# Mutating a minibinder against a Brevibacillus thioredoxin family protein

The surface this binder covers, on a thioredoxin family protein from Brevibacillus, consists of several beta strands, a neighboring helix and the surrounding loops. It offers hydrophobic side chains, exposed backbone and a scattering of charges.

Target sequence: MPDEQEKNTLMVFTNDMCGTCKHVITELDHVKRHYTDLRIIVVSSPIYYEEGLQVPDGVHLIRSDELMNTYLIHSVPTAMLIDREGIILATQSVSSYENIMDMIGLSAEKVS

The starting design is a helical minibinder of 69 residues: SISPESFRAIIRRQLEEFREAGRMTDPERRRRRRREIGESVRLIIELQRPQLGAGLFEFVREALREVSQ

Backbone model:
Amino acid sequence: MPDEQEKNTLMVFTNDMCGTCKHVITELDHVKRHYTDLRIIVVSSPIYYEEGLQVPDGVHLIRSDELMNTYLIHSVPTAMLIDREGIILATQSVSSYENIMDMIGLSAEKVS
Amino acid sequence: SISPESFRAIIRRQLEEFREAGRMTDPERRRRRRREIGESVRLIIELQRPQLGAGLFEFVREALREVSQ
């Protein structure tokens, strides 16, 4: 996995009972197609565990309340952009592909 | 970045879930759940890798060994 440490990471925090989260998850395929060099991870709270949660091909899934708590995520769905060194570039509530793309685009303008 | 203490707690919880999954009676569900948790452990470690200090090296090795069984 030599290239993954050199990629930015998009984390999308969700839970299994959240309809907006499920919608956003289906749209991550579009984000992945636009940013082919972006690692995309869905972090889902296991409190409302639903067996068989599906994420698009090439999108990763982590089930962890502890990871969500560590990043101080208090609502879902929330997107977070992390650079290659682990620095948080942006965190934002999202409900759609457009929200995620706007967040990523604005973060690029903030970093030279 | 995740503090060393938070990182340990996150991985420890995943390992607990891994051990609980190992006690499932359905062999196909057991294999699937253990594989999913193992992949999560590896990915969490990858996310933390730029900040891993020597104090976490052995902890990471043991976690990876456990989920590889």
């Amino acid at each position: 996995m030599p290239d993954e440490q050199e990629k930015n990471t998009l984390m999308v925090f969700t839970n299994d009972m959240c309809g907006t989260c499920k919608h956003v998850i289906t749209e991550l395929d579009h984000v992945k197609r636009h940013y082919t060099d972006l690692r995309i991870i869905v972090v889902s709270s296991p409190i409302y565990y639903e067996e068989g949660l599906q994420v698009p091909d090439g999108v990763h899934l982590i089930r962890s309340d502890e990871l969500m708590n560590t990043y101080l995520i208090h609502s879902v769905p929330t997107a977070m952009l992390i650079d290659r060194e682990g620095i948080i570039l942006a965190t934002q509530s999202v409900s759609s592909y457009e929200n995620i793309m706007d967040m990523i685009g604005l973060s690029a303008e903030k970093v030279s | 970045s995740i503090s060393p203490e938070s990182f340990r707690a996150i991985i420890r919880r995943q390992l607990e879930e891994f051990r609980e999954a190992g006690r499932m009676t359905d062999p196909e569900r057991r294999r699937r759940r253990r594989r999913e948790i193992g992949e999560s452990v590896r990915l969490i470690i990858e996310l933390q890798r730029p900040q891993l200090g020597a104090g976490l090296f052995e902890f990471v090795r043991e976690a990876l060994r456990e989920v590889s069984q």

The complexes here are all modeled, so both the structures and the binding outcomes are predictions rather than measurements.

Initially, the binder's first helix lies against target Glu66 and Leu67, while its second crosses target Thr9, Ile41, His60 and Ile62 on the strands. Each round mutates the best design so far and is compared with it.

## Round 1: serine 40 to threonine

This mutation is predicted to diminish binding. On the binder's second helix, Ser40 hydrogen bonds to the backbone of target Leu61 and rests against Ile62. Threonine keeps only the packing. Salt bridges to target Glu51 and Arg39 also disappear, as does a backbone hydrogen bond to Gly86. The extra methyl group may disturb how the helix sits, and serine stays.

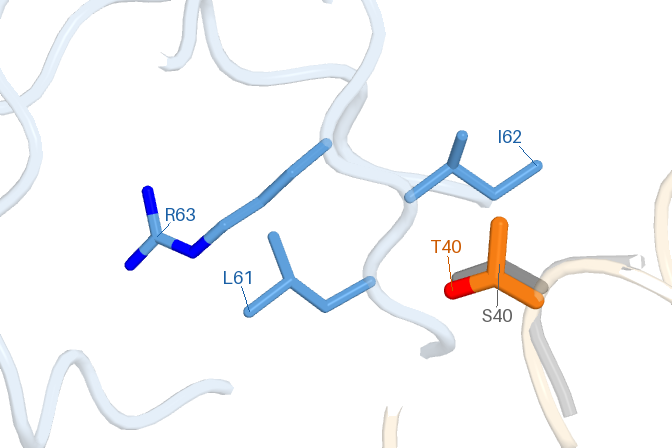
Serine 40 to threonine beside target Leu61, Ile62 and Arg63, with the old side chain gray, the new one orange and target residues blue. Throughout, dashed lines are the polar contacts of just the one model drawn; the text goes by what most predictions agree on, which may be fewer bonds.

## Round 2: serine 6 to arginine, arginine 13 to glutamate, glutamate 46 to aspartate

Together these are predicted to boost binding, and all three carry forward. On the first helix, Arg6 leans on target Thr70, which serine only grazed. Where Arg13 simply lay against target Glu66, Glu13 adds hydrogen bonds to Ser64 and the backbone of Asp65 and Glu66. On the second helix, Asp46 preserves the salt bridge to target Arg39.

A carboxylate suits the start of a helix, where backbone NH groups lack partners. That makes Glu13 a plausible contributor, though its effect is not isolated.

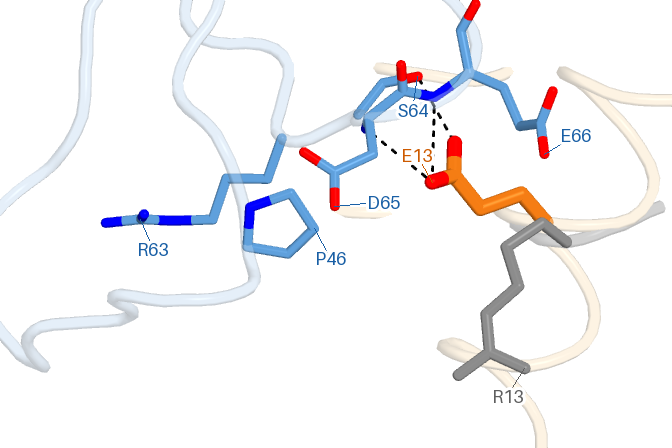
Arginine 13 to glutamate, with target Ser64, Asp65 and Glu66.

## Round 3: leucine 47 to aspartate

Aspartate is predicted to diminish binding sharply, so leucine remains. The second helix trades Leu47's contact with target Ile41 for a salt bridge to Arg39. The new ion pair probably cannot repay the cost of losing hydrophobic packing and stripping water from a charge.

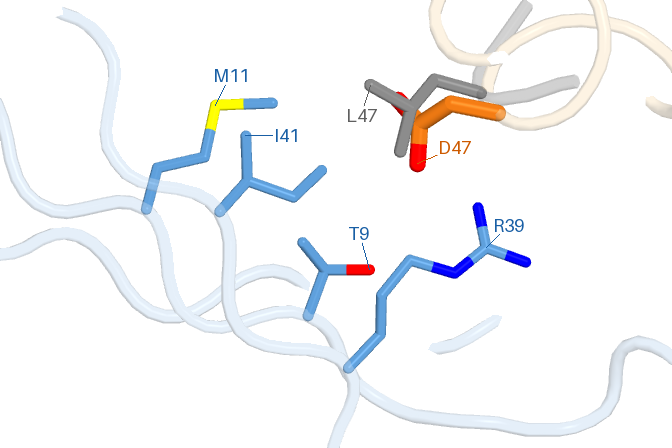
Leucine 47 to aspartate among target Thr9, Met11, Arg39 and Ile41.

## Round 4: isoleucine 44 to alanine

Trimming this side chain is predicted to diminish binding. Ile44 reaches from the second helix to target Ile62, and alanine falls short, likely leaving a gap. A new contact between binder Ala9 and target Glu66 apparently does not compensate. Isoleucine is retained.

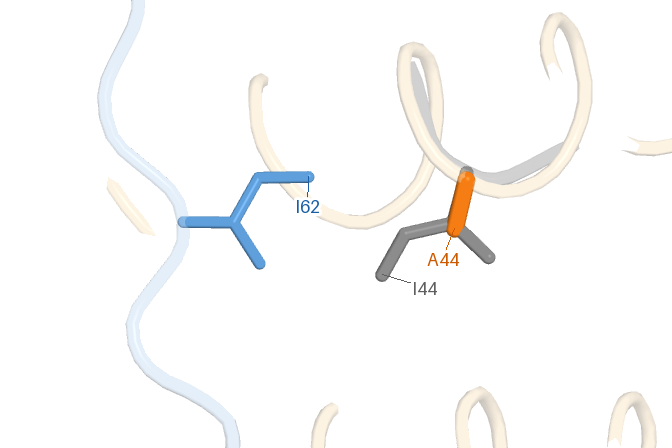
Isoleucine 44 to alanine, opposite target Ile62.

## Round 5: glutamine 14 to histidine

Histidine is predicted to diminish binding greatly and is dropped. Both residues hydrogen bond from the first helix to the backbone of target Arg63. With histidine, however, binder Glu13 loses its bond to the backbone of target Glu66, and binder Ser1 its bond to target Gly86. The rigid ring may satisfy its own partner at the expense of the wider fit.

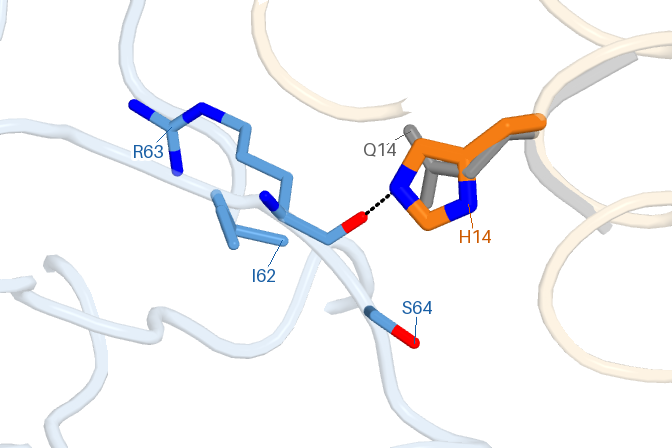
Glutamine 14 to histidine near target Ile62, Arg63 and Ser64.

## Round 6: glutamine 48 to phenylalanine

The prediction here is a boost in binding, and Phe48 is kept. Glutamine had no lasting partner on the target, whereas phenylalanine reaches from the second helix to target Leu67, plausibly extending the hydrophobic interface. Binder Leu47 and Gln51 also gain contact with target Thr9 and Glu85, respectively. The gain comes despite binder Ser1 losing its bond to target Gly86, and Ser40 its packing against target Ile62.

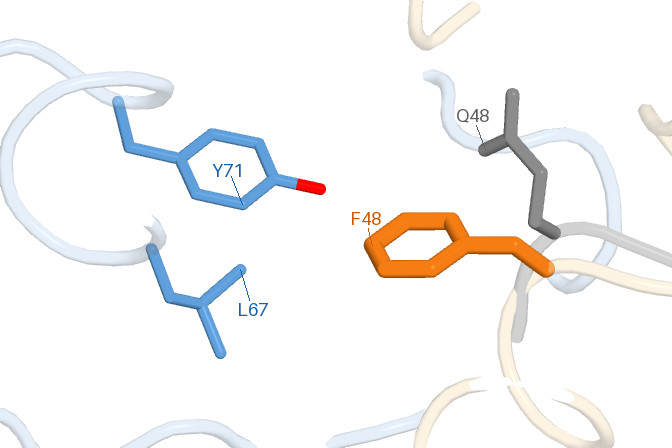
Glutamine 48 to phenylalanine, with target Leu67 and Tyr71.

## Round 7: glutamate 17 to methionine, alanine 54 to proline

This pair is predicted to boost binding and joins the best design so far. Met17, on the first helix, brushes target Pro46 and Arg63, which glutamate did not engage. Position 54, on the third helix, stays off the target. Binder Phe48 now also meets target Tyr71, while Leu47 and Gln51 lose their packing against target Ile41 and Glu85.

Removing a charge or stiffening the start of the third helix might help, but the contacts do not settle which mutation matters.

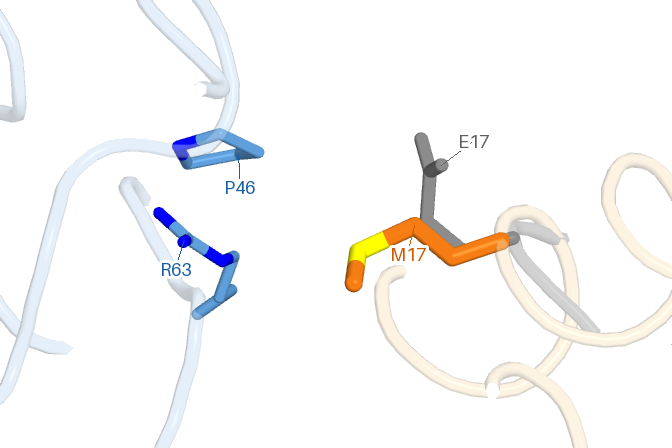
Glutamate 17 to methionine beside target Pro46 and Arg63.

## Round 8: glycine 38 to alanine, valine 60 to isoleucine

Predicted binding is essentially unchanged, and neither mutation is kept. These positions, on the binder's second and third helices, do not engage the target before or after. Binder Met17 settles against target Pro46 without evident benefit.

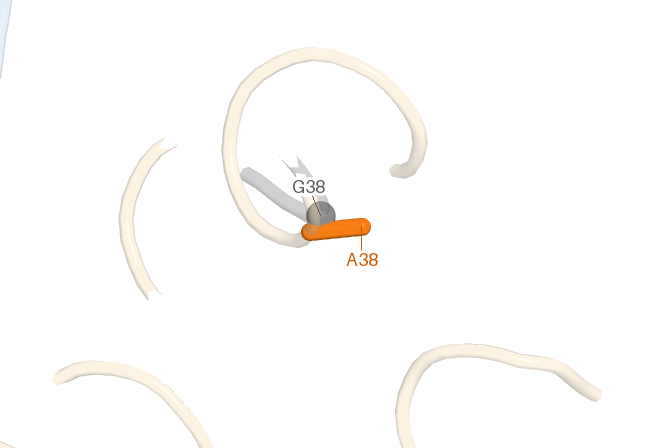
Glycine 38 to alanine, with no target residue close enough to draw.

## Round 9: glutamine 14 to asparagine

The shorter amide is predicted to diminish binding severely. Asn14 still hydrogen bonds to the backbone of target Arg63, and binder Arg33 even gains a salt bridge to target Glu51, so the contacts do not explain the loss. Taken with histidine, it suggests that glutamine's particular reach and flexibility matter. Gln14 stays.

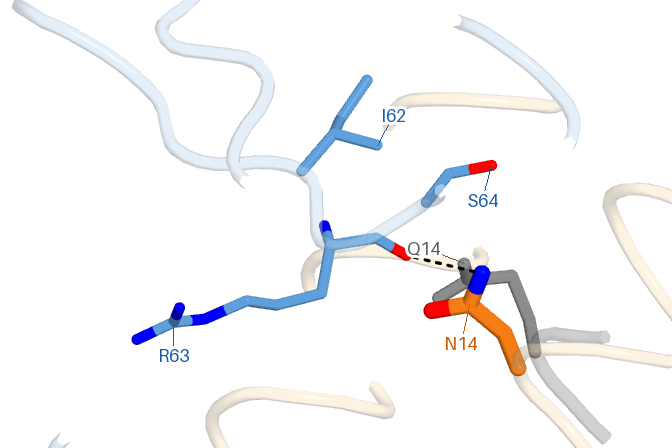
Glutamine 14 to asparagine near target Ile62, Arg63 and Ser64.

## Round 10: arginine 49 to leucine

Leucine leaves predicted binding about the same and is not adopted. Neither side chain holds on to the target from this spot on the second helix. Additions elsewhere, including a hydrogen bond from binder Glu36 to target Tyr49, bring no clear advantage.

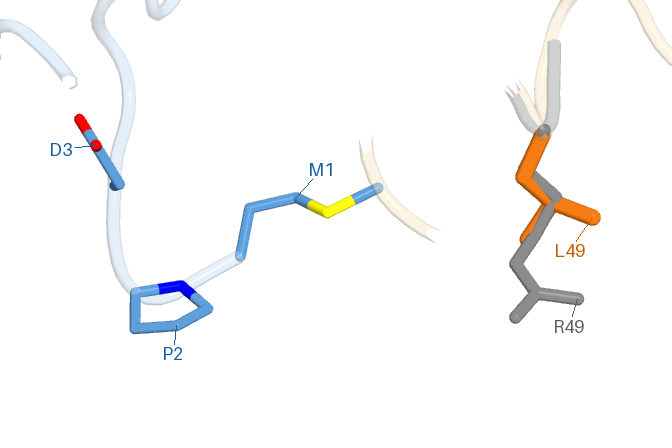
Arginine 49 to leucine, with target Met1, Pro2 and Asp3.

## Round 11: arginine 6 to lysine, arginine 32 to alanine, glutamine 51 to asparagine

Little change in binding is predicted, and the set is left behind. Lys6 touches target Thr70 more lightly than arginine did, Ala32 gives up a salt bridge to target Glu51, and Asn51 skims target Glu85 and Gly86 as glutamine did. The salt bridge seems dispensable, perhaps because binder Arg29 pairs with the same glutamate.

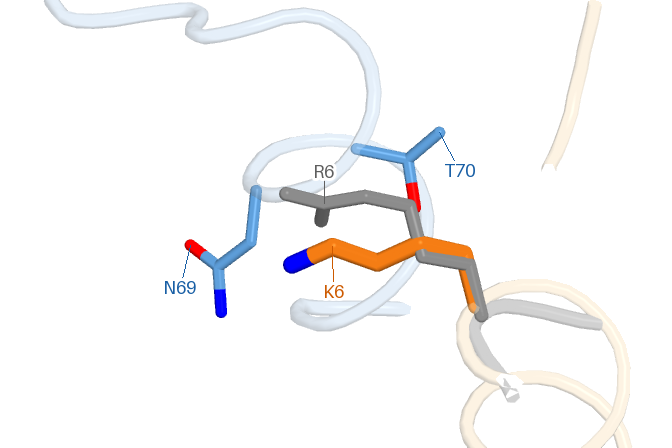
Arginine 6 to lysine beside target Asn69 and Thr70.

## Round 12: glutamate 13 to aspartate, isoleucine 44 to aspartate

These mutations are predicted to diminish binding drastically and are discarded. The binder can no longer be placed reliably, so its new contacts are unknown. Asp13 may be too short for the hydrogen bonds around target Ser64, and Asp44 would bring a charge against hydrophobic target Ile62. Either or both could be responsible.

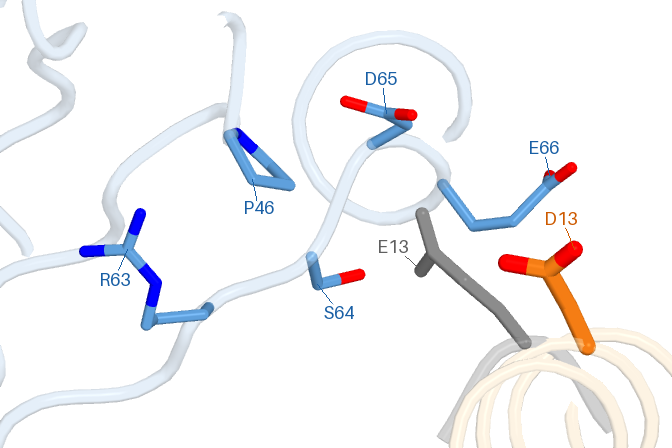
Glutamate 13 to aspartate, with target Ser64, Asp65 and Glu66.

## Round 13: isoleucine 10 to leucine, arginine 12 to asparagine, aspartate 26 to serine

Predicted binding holds level, and none of these is retained. Leu10 covers target Glu66 and Leu67 from the first helix, as isoleucine did, while binder positions 12 and 26 remain out of contact. Among other small shifts, binder Ser40 loses its hydrogen bond to target Leu61, suggesting that this bond alone does not explain round 1.

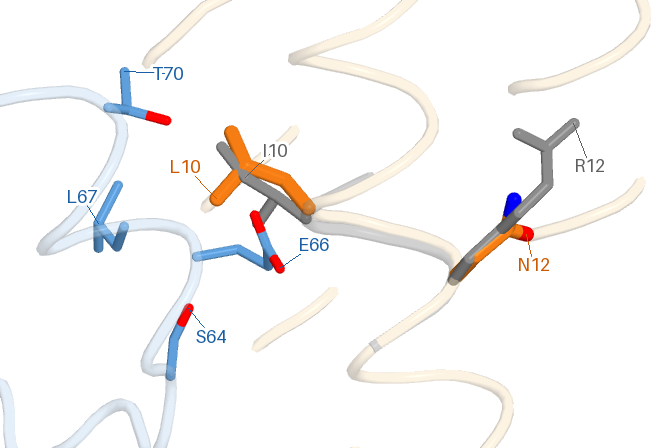
Isoleucine 10 to leucine and arginine 12 to asparagine, with target Ser64, Glu66, Leu67 and Thr70.

## Round 14: glutamate 16 to alanine, arginine 23 to serine, aspartate 46 to glutamate

This combination is predicted to be neutral for binding and is set aside. Positions 16 and 23 on the first helix have no target partner in either form. Glu46 only grazes target Gln5 and Arg39, so Asp46's salt bridge to that arginine appears nonessential.

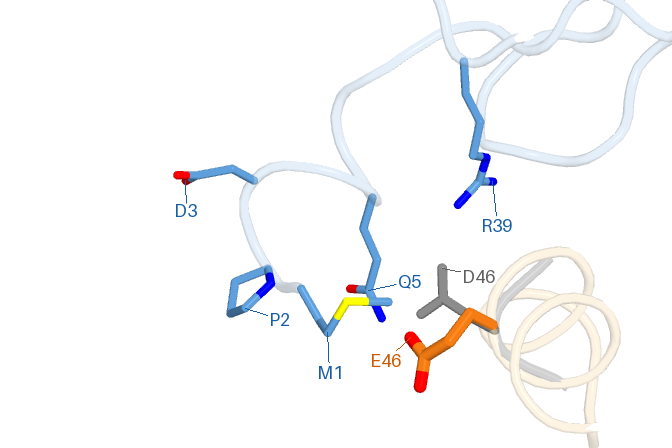
Aspartate 46 to glutamate near target Asp3, Gln5 and Arg39.

## Round 15: leucine 47 to isoleucine, phenylalanine 57 to aspartate, valine 67 to isoleucine

Binding is expected to stay much the same, so the best design so far stands. Leu47 lies against target Thr9 and Met11, while Ile47 meets Met11, Arg39 and Ile41. Binder positions 57 and 67, on the third helix, stay clear of the target. Set against round 3, this suggests that position 47 needs hydrophobic character more than an exact shape.

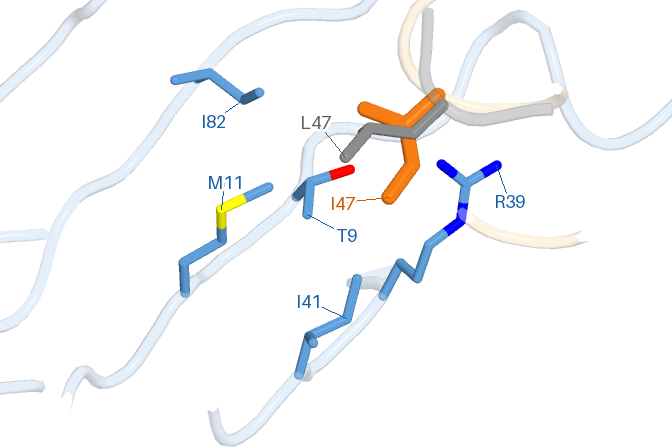
Leucine 47 to isoleucine among target Thr9, Met11, Arg39 and Ile41.

## Round 16: glutamate 13 to tyrosine, arginine 29 to asparagine, arginine 33 to tryptophan

The trio is predicted to diminish binding and is not kept. Tyr13 contacts target Ile47, Asp65 and Glu66 and hydrogen bonds to Asp65, but lacks glutamate's bonds to Ser64 and the backbone. Asn29 loses the salt bridge to target Glu51, and position 33 exchanges target Tyr49 for Tyr48, Glu50 and Arg63. The whole binder shifts, and its new contacts apparently fail to replace the old ones. No single mutation can be blamed.

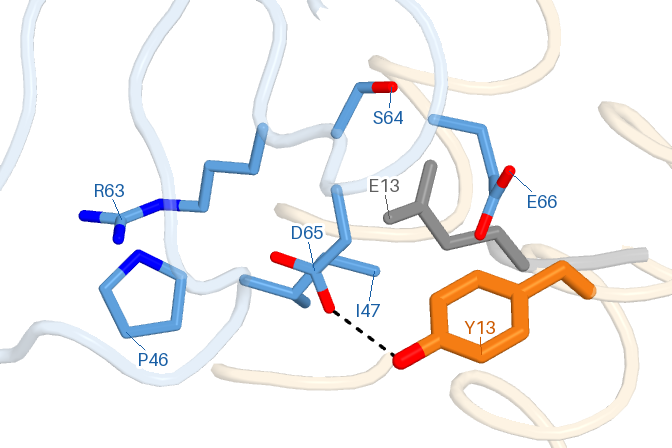
Glutamate 13 to tyrosine, with target Ile47, Ser64, Asp65 and Glu66.

## The resulting design

The best design overall comes from round 7 and is predicted to bind far better than the start, with a confidently modeled interface. It carries Arg6, Glu13 and Asp46 from round 2, Phe48 from round 6, and Met17 and Pro54 from round 7.

Final sequence: SISPERFRAIIREQLEMFREAGRMTDPERRRRRRREIGESVRLIIDLFRPQLGPGLFEFVREALREVSQ

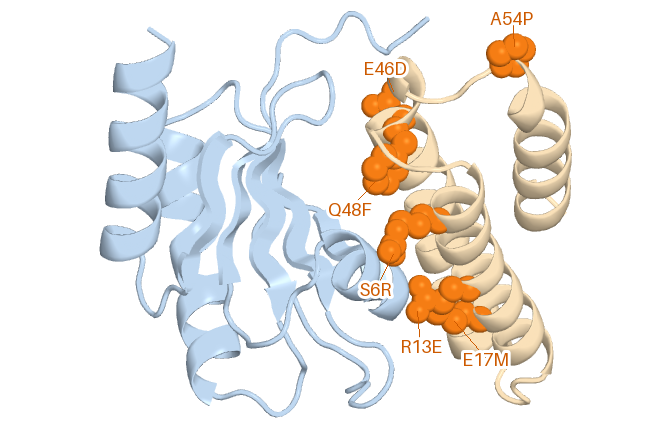
The final complex, with the target pale blue, the binder pale orange and side chains that differ from the start as orange spheres.

## What this target wants from a binder

The predictions favor a hydrophobic center built from sizable side chains. Binder Leu43 and Ile44 cover target Ile62, leucine or isoleucine at 47 covers target Met11, and Phe48 reaches target Leu67 and Tyr71. Either isoleucine or leucine serves at binder position 10.

Beside that center, they favor polar groups fitted to the target's backbone: glutamine at 14 for Arg63, a small serine at 40 by Leu61, and probably glutamate at 13 for the start of the helix at Asp65 and Glu66. Individual salt bridges at the rim seem to matter less.

The predictions argue against a charge in the hydrophobic center, a small residue at 44, threonine at 40, and histidine or asparagine at 14, even when the hydrogen bond there survives.